# A helical minibinder against an ArsR family regulator

The starting design was a 77-residue minibinder with two helices, set against a bacterial transcriptional regulator of the ArsR family. All structures and effects on binding described here were computed, and none was measured.

Target sequence: MDAQHDNDFYREGAAKAAQWLRALANEHRLLVLCLLLEADEMSVGELQARIALSQSALSQHLARMREEGLIAFRREAQTLYYRIEHPEVARLMATLKTLFCPDKPPEETA

Starting binder: SEWKRKQRAKIKRFQELANQFDAAAEADERKIESMEGDGREVIESKSSLQELADAKRGFAEFLRDNKPDAEDELAAA

The predicted pose of the binder on its target:
Amino acid sequence: MDAQHDNDFYREGAAKAAQWLRALANEHRLLVLCLLLEADEMSVGELQARIALSQSALSQHLARMREEGLIAFRREAQTLYYRIEHPEVARLMATLKTLFCPDKPPEETA
Amino acid sequence: SEWKRKQRAKIKRFQELANQFDAAAEADERKIESMEGDGREVIESKSSLQELADAKRGFAEFLRDNKPDAEDELAAA
Repeated sequence: MDAQHDNDFYREGAAKAAQWLRALANEHRLLVLCLLLEADEMSVGELQARIALSQSALSQHLARMREEGLIAFRREAQTLYYRIEHPEVARLMATLKTLFCPDKPPEETA
Repeated sequence: SEWKRKQRAKIKRFQELANQFDAAAEADERKIESMEGDGREVIESKSSLQELADAKRGFAEFLRDNKPDAEDELAAA
């Protein structure tokens, strides 16, 4: 991998990666992405059941994440189902998930 | 307690990841210093890589704080 190949990569993708990384610097947004990585799609109600946020705070995060291209949704009847929009974001979260995603309950102590 | 030890281990791993993001940002900055030429493609690449390095440092700061913060981002859009 030489400097010219690196230059082409940085010109085309680095700015987008920077935008995504800035948007990810939020504990609640990282948790949303962890859940979507595991479940593929989740409704707002399903996300709210797993995240300790008010409905309005969760909706604000979802709106910001959608505007920045991290997630998308599809509508089915009256329900929106969110998913991770880009494979690159999913790949980043897969790398981070052992650090940010909730550990399983301490089952070994039972 | 066992749960508290697991929480301390998570915090340590967050700190290790933050150091990795800072190191990656430093590598990006050294890469920028090594890029020669003044063509538009080189200038745009340096600018984009600088944005990425700054974002990596901001993410490292977020990791080190390790808390839910009402201040959403250091670089408010």

Binder helix 2 ran along the target's N-terminal helix, with S45 near target N7, L52 and A55 over an alanine-rich stretch, and F59 against target L21, L24 and A25. F62 and L63 reached target F100. From helix 1, F14 rested on target L99 and F100, F21 met target L21, and K10 formed a salt bridge with target D103.

Each step mutated the baseline, meaning the best design so far, and was compared with it. Target residues are labelled as such, and all others are the binder's.

## Along helix 2

Step 1 combined E41→K, L63→M and E73→D, and the binder was predicted to hold the target far more loosely. The variant could not be placed reliably and was dropped. E41 had lain against target R11, where lysine may have brought charge repulsion, and L63 had rested on target F100. E73 had no lasting contact.

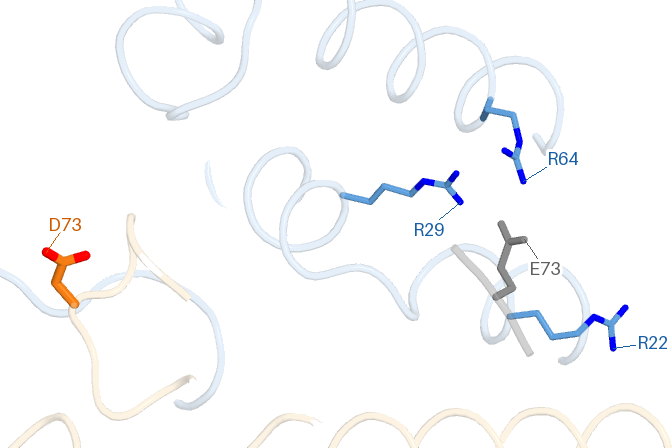
E73→D overlaid on the earlier pose near target R22, R29 and R64, with the old side chain gray, the new one orange and target residues blue. Dashes in these pictures mark polar contacts in a single prediction; the text follows the consensus of the predictions, so the two can differ.

For the step 2 variant, E41→Y, S45→V and A55→Y, the modelled interface bound far worse. Its position was uncertain, and the baseline stood. Tyrosine removed the acid beside target R11, and valine could not keep S45's hydrogen bond to the backbone of target N7. A55 had fitted against target A18 and L21, probably leaving little room for a ring.

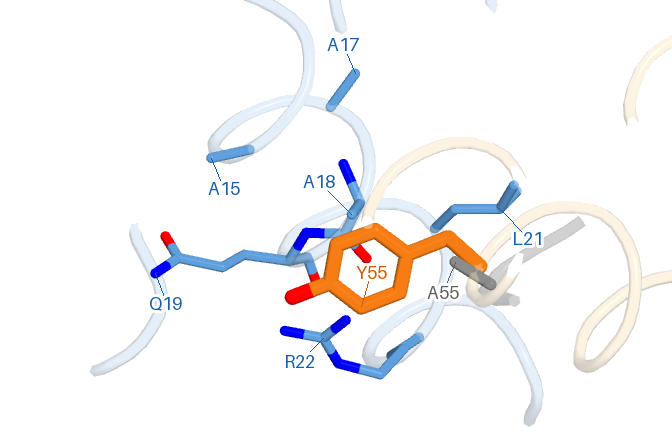
A55→Y overlaid on the earlier pose, with target A18, L21 and R22.

In step 3, the predicted effect of R13→Q, S45→M and D72→E was stronger binding, and all three entered the baseline. R13 had only grazed target T98 and L99, whereas glutamine settled against L99. M45 gave up the serine's hydrogen bond and lay on target Y10, a suitable partner for its flexible, nonpolar chain. Position 72 stayed clear of the target. Closer packing may explain the gain, though no mutation was isolated.

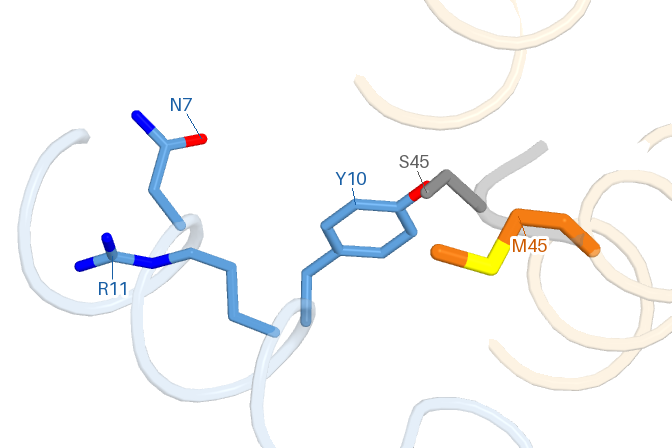
S45→M beside target N7, Y10 and R11.

## The hydrophobic center and its margins

With F14→M and F59→S in place in step 4, the binder was expected to bind far worse. No dependable arrangement emerged, and the pair was discarded. F14 had covered target L99 and F100, while F59 had lain among target L21, L24, A25 and L96. Both rings were removed at once, and serine in particular seemed too small and polar for that leucine-rich surface.

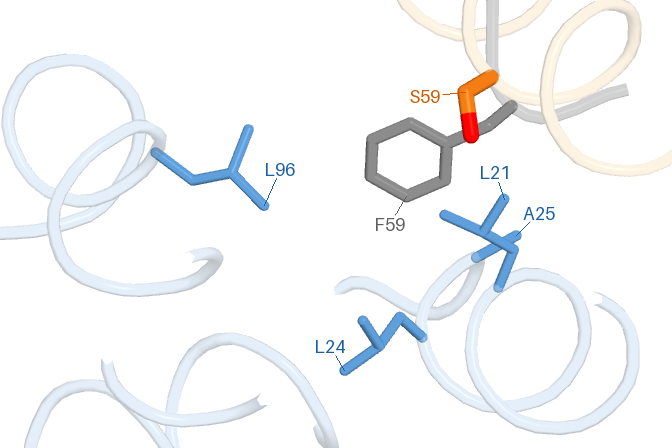
F59→S overlaid on the earlier pose, with target L21, L24, A25 and L96.

With L17→E, S48→A and K56→N in step 5, predicted binding came out far weaker than for the baseline, which was kept. L17 had brushed target T95, L96 and L99, S48 had sat on target A15, and K56 had just reached target L21. These modest contacts did not explain why the variant lacked a well-defined placement.

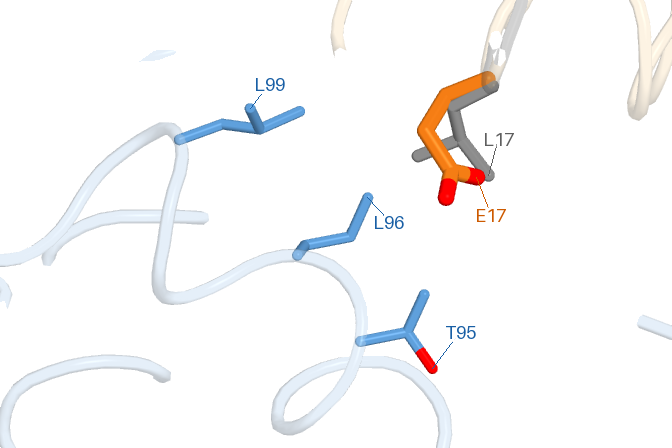
L17→E overlaid on the earlier pose near target T95, L96 and L99.

Step 6 introduced L49→W, L52→Y and A55→Q, and the computed hold on the target was far looser. The complex was poorly defined, and the variant was set aside. L49 had skimmed target A14, L52 had covered target A14, A17 and A18, and A55 had met target A18 and L21. Alanines let helices approach closely, so three larger side chains may have forced them apart.

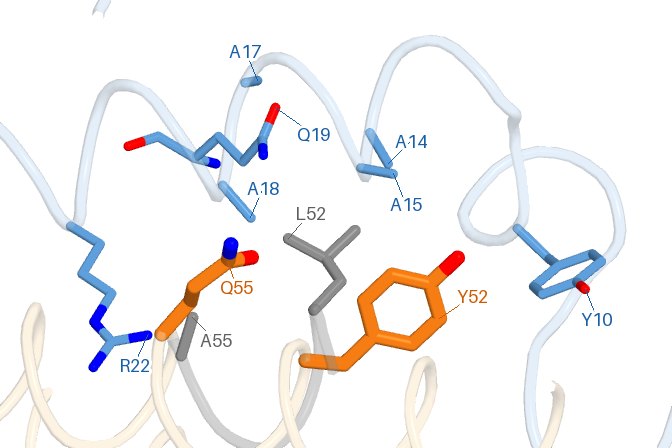
L52→Y and A55→Q with target A14, A17 and A18.

For L49→I, L52→E and A55→K in step 7, the predicted interface again bound far worse, with no trustworthy placement and no change of baseline. Isoleucine was a conservative replacement, but the other mutations put charges where leucine and alanine had met nonpolar target residues. Burying a charge costs it its contact with water, and this patch seemed to offer little in return.

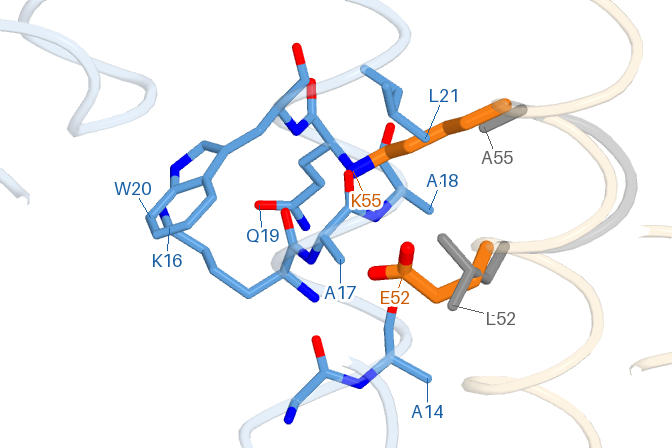
L52→E and A55→K overlaid on the earlier pose, with target A14, A17, A18 and L21.

The modelled effect of K10→L, L17→F and M45→L in step 8 was far weaker binding, and none was kept. In this baseline K10 only brushed target T98, L99 and D103, L17 made similarly light contact, and M45 lay on target Y10. Leucine removed a positive charge near target D103 and shortened the reach at 45, while phenylalanine added bulk at 17. The variant's placement was too uncertain to show which mattered.

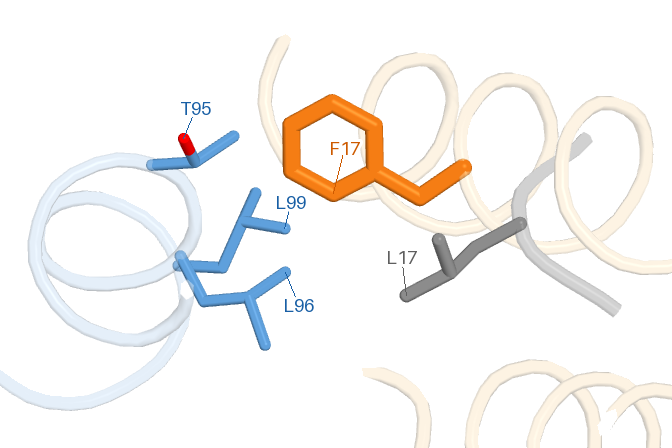
L17→F beside target T95, L96 and L99.

Step 9 put F21→A, L52→V and F59→Q in place, and the binder was expected to bind far worse. It found no convincing seat and was dropped. F21 and F59 had both pressed on target L21, and L52 had spanned the target's alanines. Each replacement was smaller or more polar, which probably stripped away much of the hydrophobic cover.

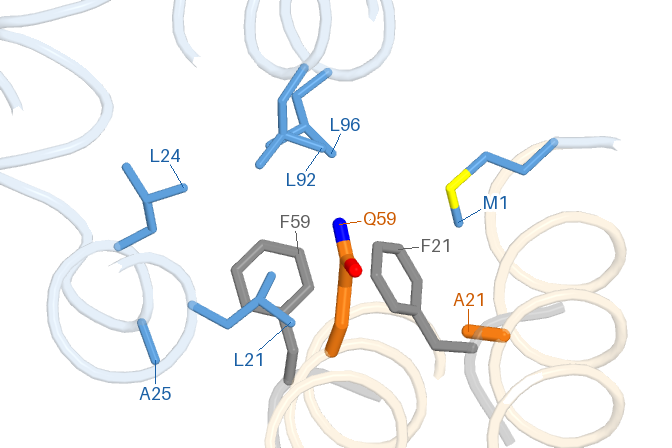
F59→Q and F21→A overlaid on the earlier pose, with target L21, L24, A25 and L96.

## The edges of the interface

With K10→N, Q20→M and S48→E in step 10, computed binding came out far weaker, and the baseline held. Asparagine removed the charge near target D103, and glutamate may have crowded the spot where S48 had met target A15. Q20 had no persistent contact. These remained guesses, since the variant could not be positioned with confidence.

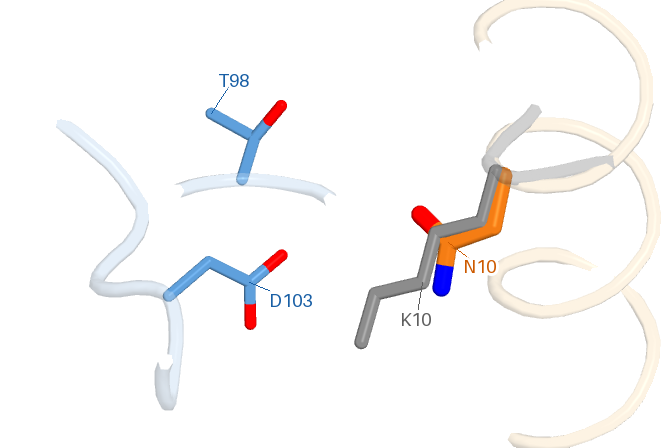
K10→N overlaid on the earlier pose near target T98 and D103.

Step 11 made Q13→L, Q20→S and S48→A, giving a far looser predicted association and an unresolved placement. The variant was discarded. Q13 had rested on target L99, S48 on target A15, and Q20 on no target residue. Leucine lacks glutamine's polar tip, and serine favors a helix less than glutamine does, but the contacts gave no clear cause.

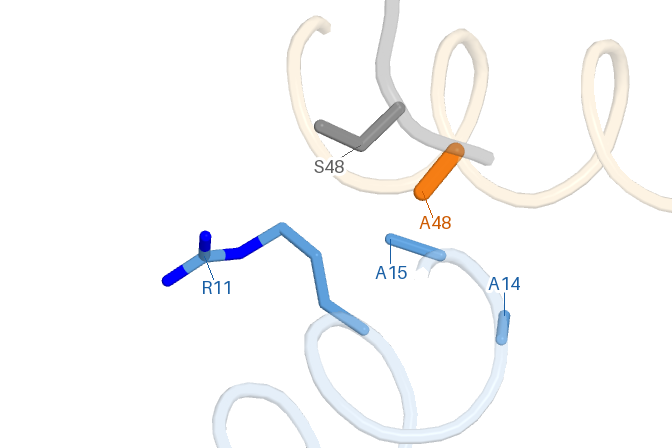
S48→A with target R11, A14 and A15.

For the step 12 variant, L17→T and S48→A, the interface was predicted to bind better, and it became the baseline. T17 settled on target L99, which leucine had only brushed. A48 left target A15 and lightly touched target R11 and A14. Elsewhere, Q13 gained a hydrogen bond to target T98 and M45 reached target R11, suggesting a small reseating of the binder. S48→A was therefore unlikely to account by itself for steps 5 and 11.

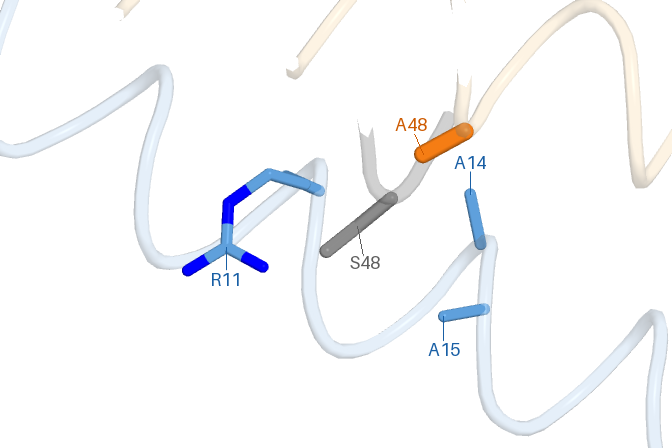
S48→A beside target R11, A14 and A15.

In step 13, the predicted effect of I43→Q and R57→Y was binding about equal to that of the baseline, which stayed. Neither position engaged the target consistently before or after. That probably explained why such different chemistry was tolerated.

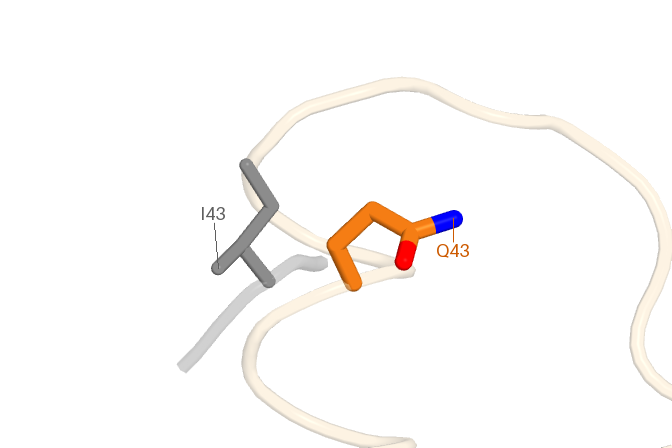
I43→Q, with no target residue near enough to be drawn.

## Helix 1 and the surface around target L21

With Q15→E, T17→E and K56→N in place in step 14, the binder was expected to bind far worse. It had no reliable orientation and was dropped. T17 had lain on target L99, K56 had grazed target L21, and Q15 had made no stable contact. As in step 5, E17 and N56 arrived together, so their effects could not be separated.

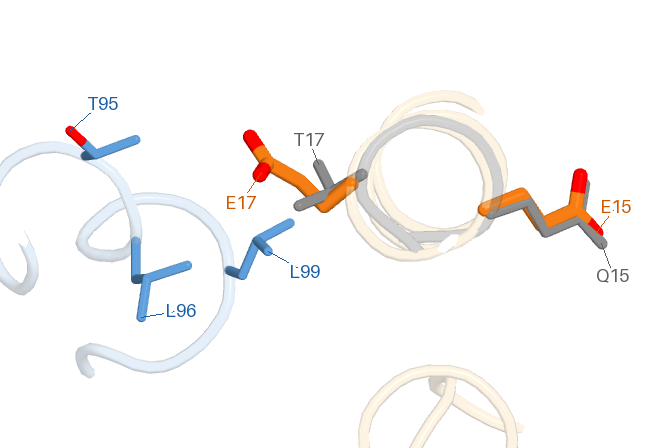
T17→E and Q15→E overlaid on the earlier pose, with target T95, L96 and L99.

With A9→S, Q15→E and K56→N in step 15, modelled binding came out far weaker, again without a clear placement, and the baseline was retained. Of these residues, only K56 had touched the target. K56→N was common to steps 5, 14 and 15, making it a suspect, although Q15→E also recurred. Asparagine is shorter than lysine and less suited to a helix, which may have mattered more than the faint contact with target L21.

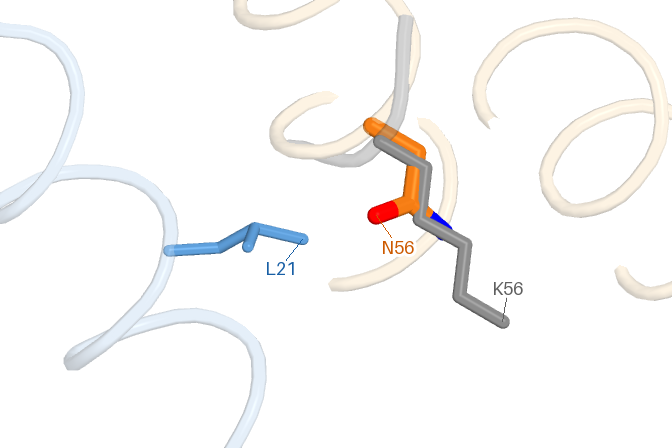
K56→N overlaid on the earlier pose beside target L21.

Step 16 brought T17→E, K31→Q and P68→A, and the binder was predicted to hold the target more tightly. All three were carried forward. E17 kept the contact with target L99, presumably through its nonpolar stem, so glutamate here was unlikely to have been the sole cause in steps 5 and 14.

Q31 lost the lysine's hydrogen bond to target Y10. Position 68 remained off the interface, though removing proline may have steadied helix 2. Meanwhile, K6 gained a salt bridge with target D103 and N66 came against target F100. The gain could not be assigned to any one mutation.

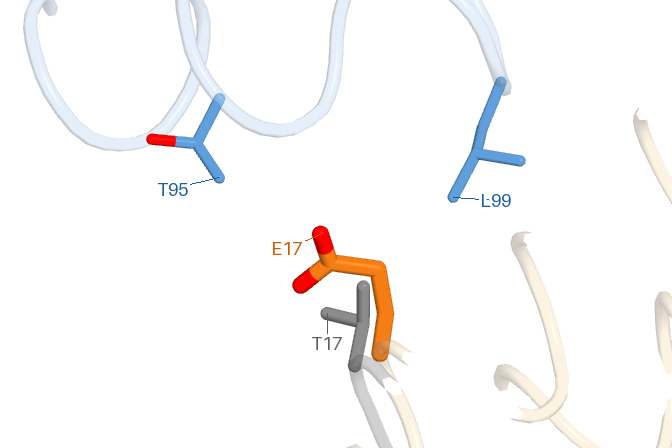
T17→E with target T95 and L99.

For Q13→R, E17→L and K56→L in step 17, the computed interface bound worse, and the baseline stayed. R13 still lay on target L99 but lacked glutamine's hydrogen bond to target T98. L17 met target T95 instead of L99, and L56 pressed more firmly on target L21 than lysine had. Farther away, E44 lost its salt bridge with target R11, and E51 lost its packing on target R22. The added hydrophobic contact apparently did not offset these losses.

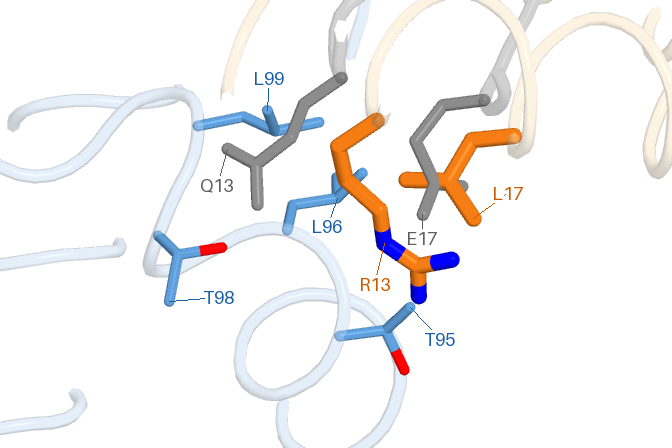
Q13→R and E17→L among target T95, L96, T98 and L99.

The predicted effect of F21→N, F59→S and L63→P in step 18 was far weaker binding. No credible complex emerged, and the variant was dropped. Small polar residues replaced both rings that had pressed on target L21. Proline replaced the leucine on target F100 and may also have kinked helix 2.

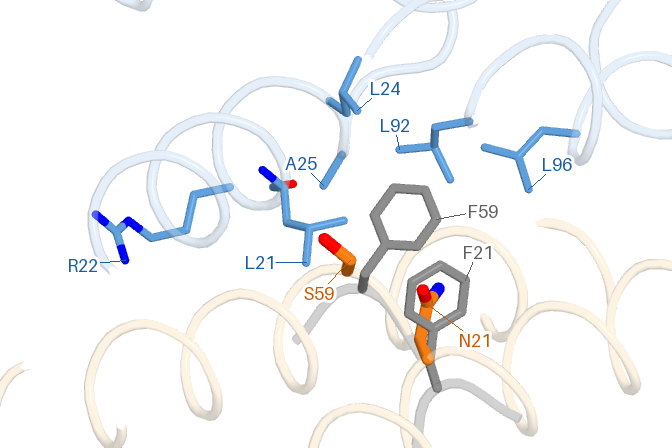
F59→S and F21→N overlaid on the earlier pose, with target L21, L24, A25 and L96.

With E51→D and F59→Q in place in step 19, the binder was expected to bind far worse. Its placement was uncertain, and neither mutation was kept. E51 had rested on target A18 and R22 and formed a salt bridge with R22, which the shorter aspartate might not reach as well. Glutamine again put a polar group where F59 had met the target's leucines.

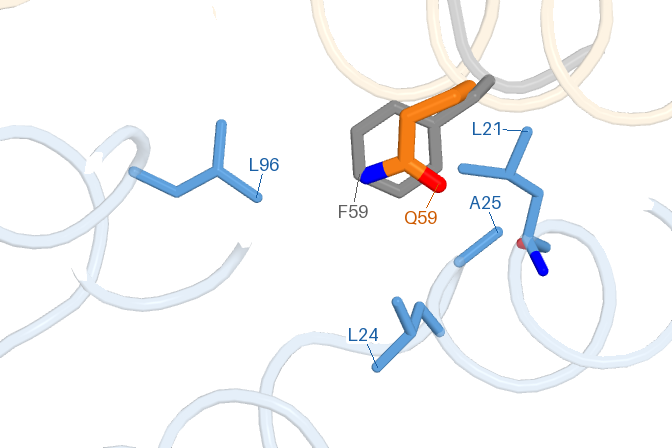
F59→Q overlaid on the earlier pose, with target L21, L24, A25 and L96.

## The interface as a whole

The best design came from step 16. It was predicted to bind far better than the start, with a confidently modelled interface, and differed from it by R13→Q, L17→E, K31→Q, S45→M, S48→A, P68→A and D72→E.

Final binder: SEWKRKQRAKIKQFQEEANQFDAAAEADERQIESMEGDGREVIEMKSALQELADAKRGFAEFLRDNKADAEEELAAA

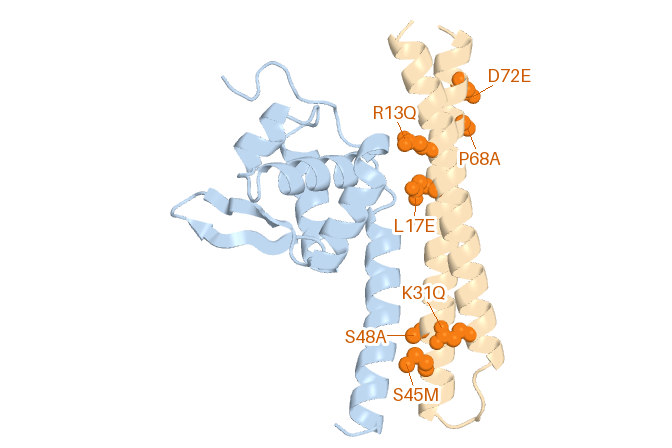
The final complex, with the target pale blue, the binder pale orange and side chains that differ from the start as orange spheres.

The predictions favored large hydrophobic side chains at the center: F21 and F59 on target L21, and F14, F62 and L63 around target F100. Every variant that replaced F59 had far weaker predicted binding, although each also carried other mutations. Over the target's alanines, the favored fit was a leucine at 52 and small residues at 48 and 55, with a flexible M45 reaching target Y10 and R11.

At the edges, the predictions favored polar side chains long enough to reach a partner. E44 and E51 paired with target R11 and R22, K6 paired with target D103, and E41 and Q13 formed hydrogen bonds to target Q4 and T98. Beside target L99, threonine or glutamate at 17 served in the improved designs, so this margin did not seem to need a large hydrophobic residue.

The predictions argued against small or polar replacements for the central rings, bulk or charge at 52 and 55, and probably asparagine at 56. Because mutations always came in groups, these preferences were better supported for whole patches than for single residues.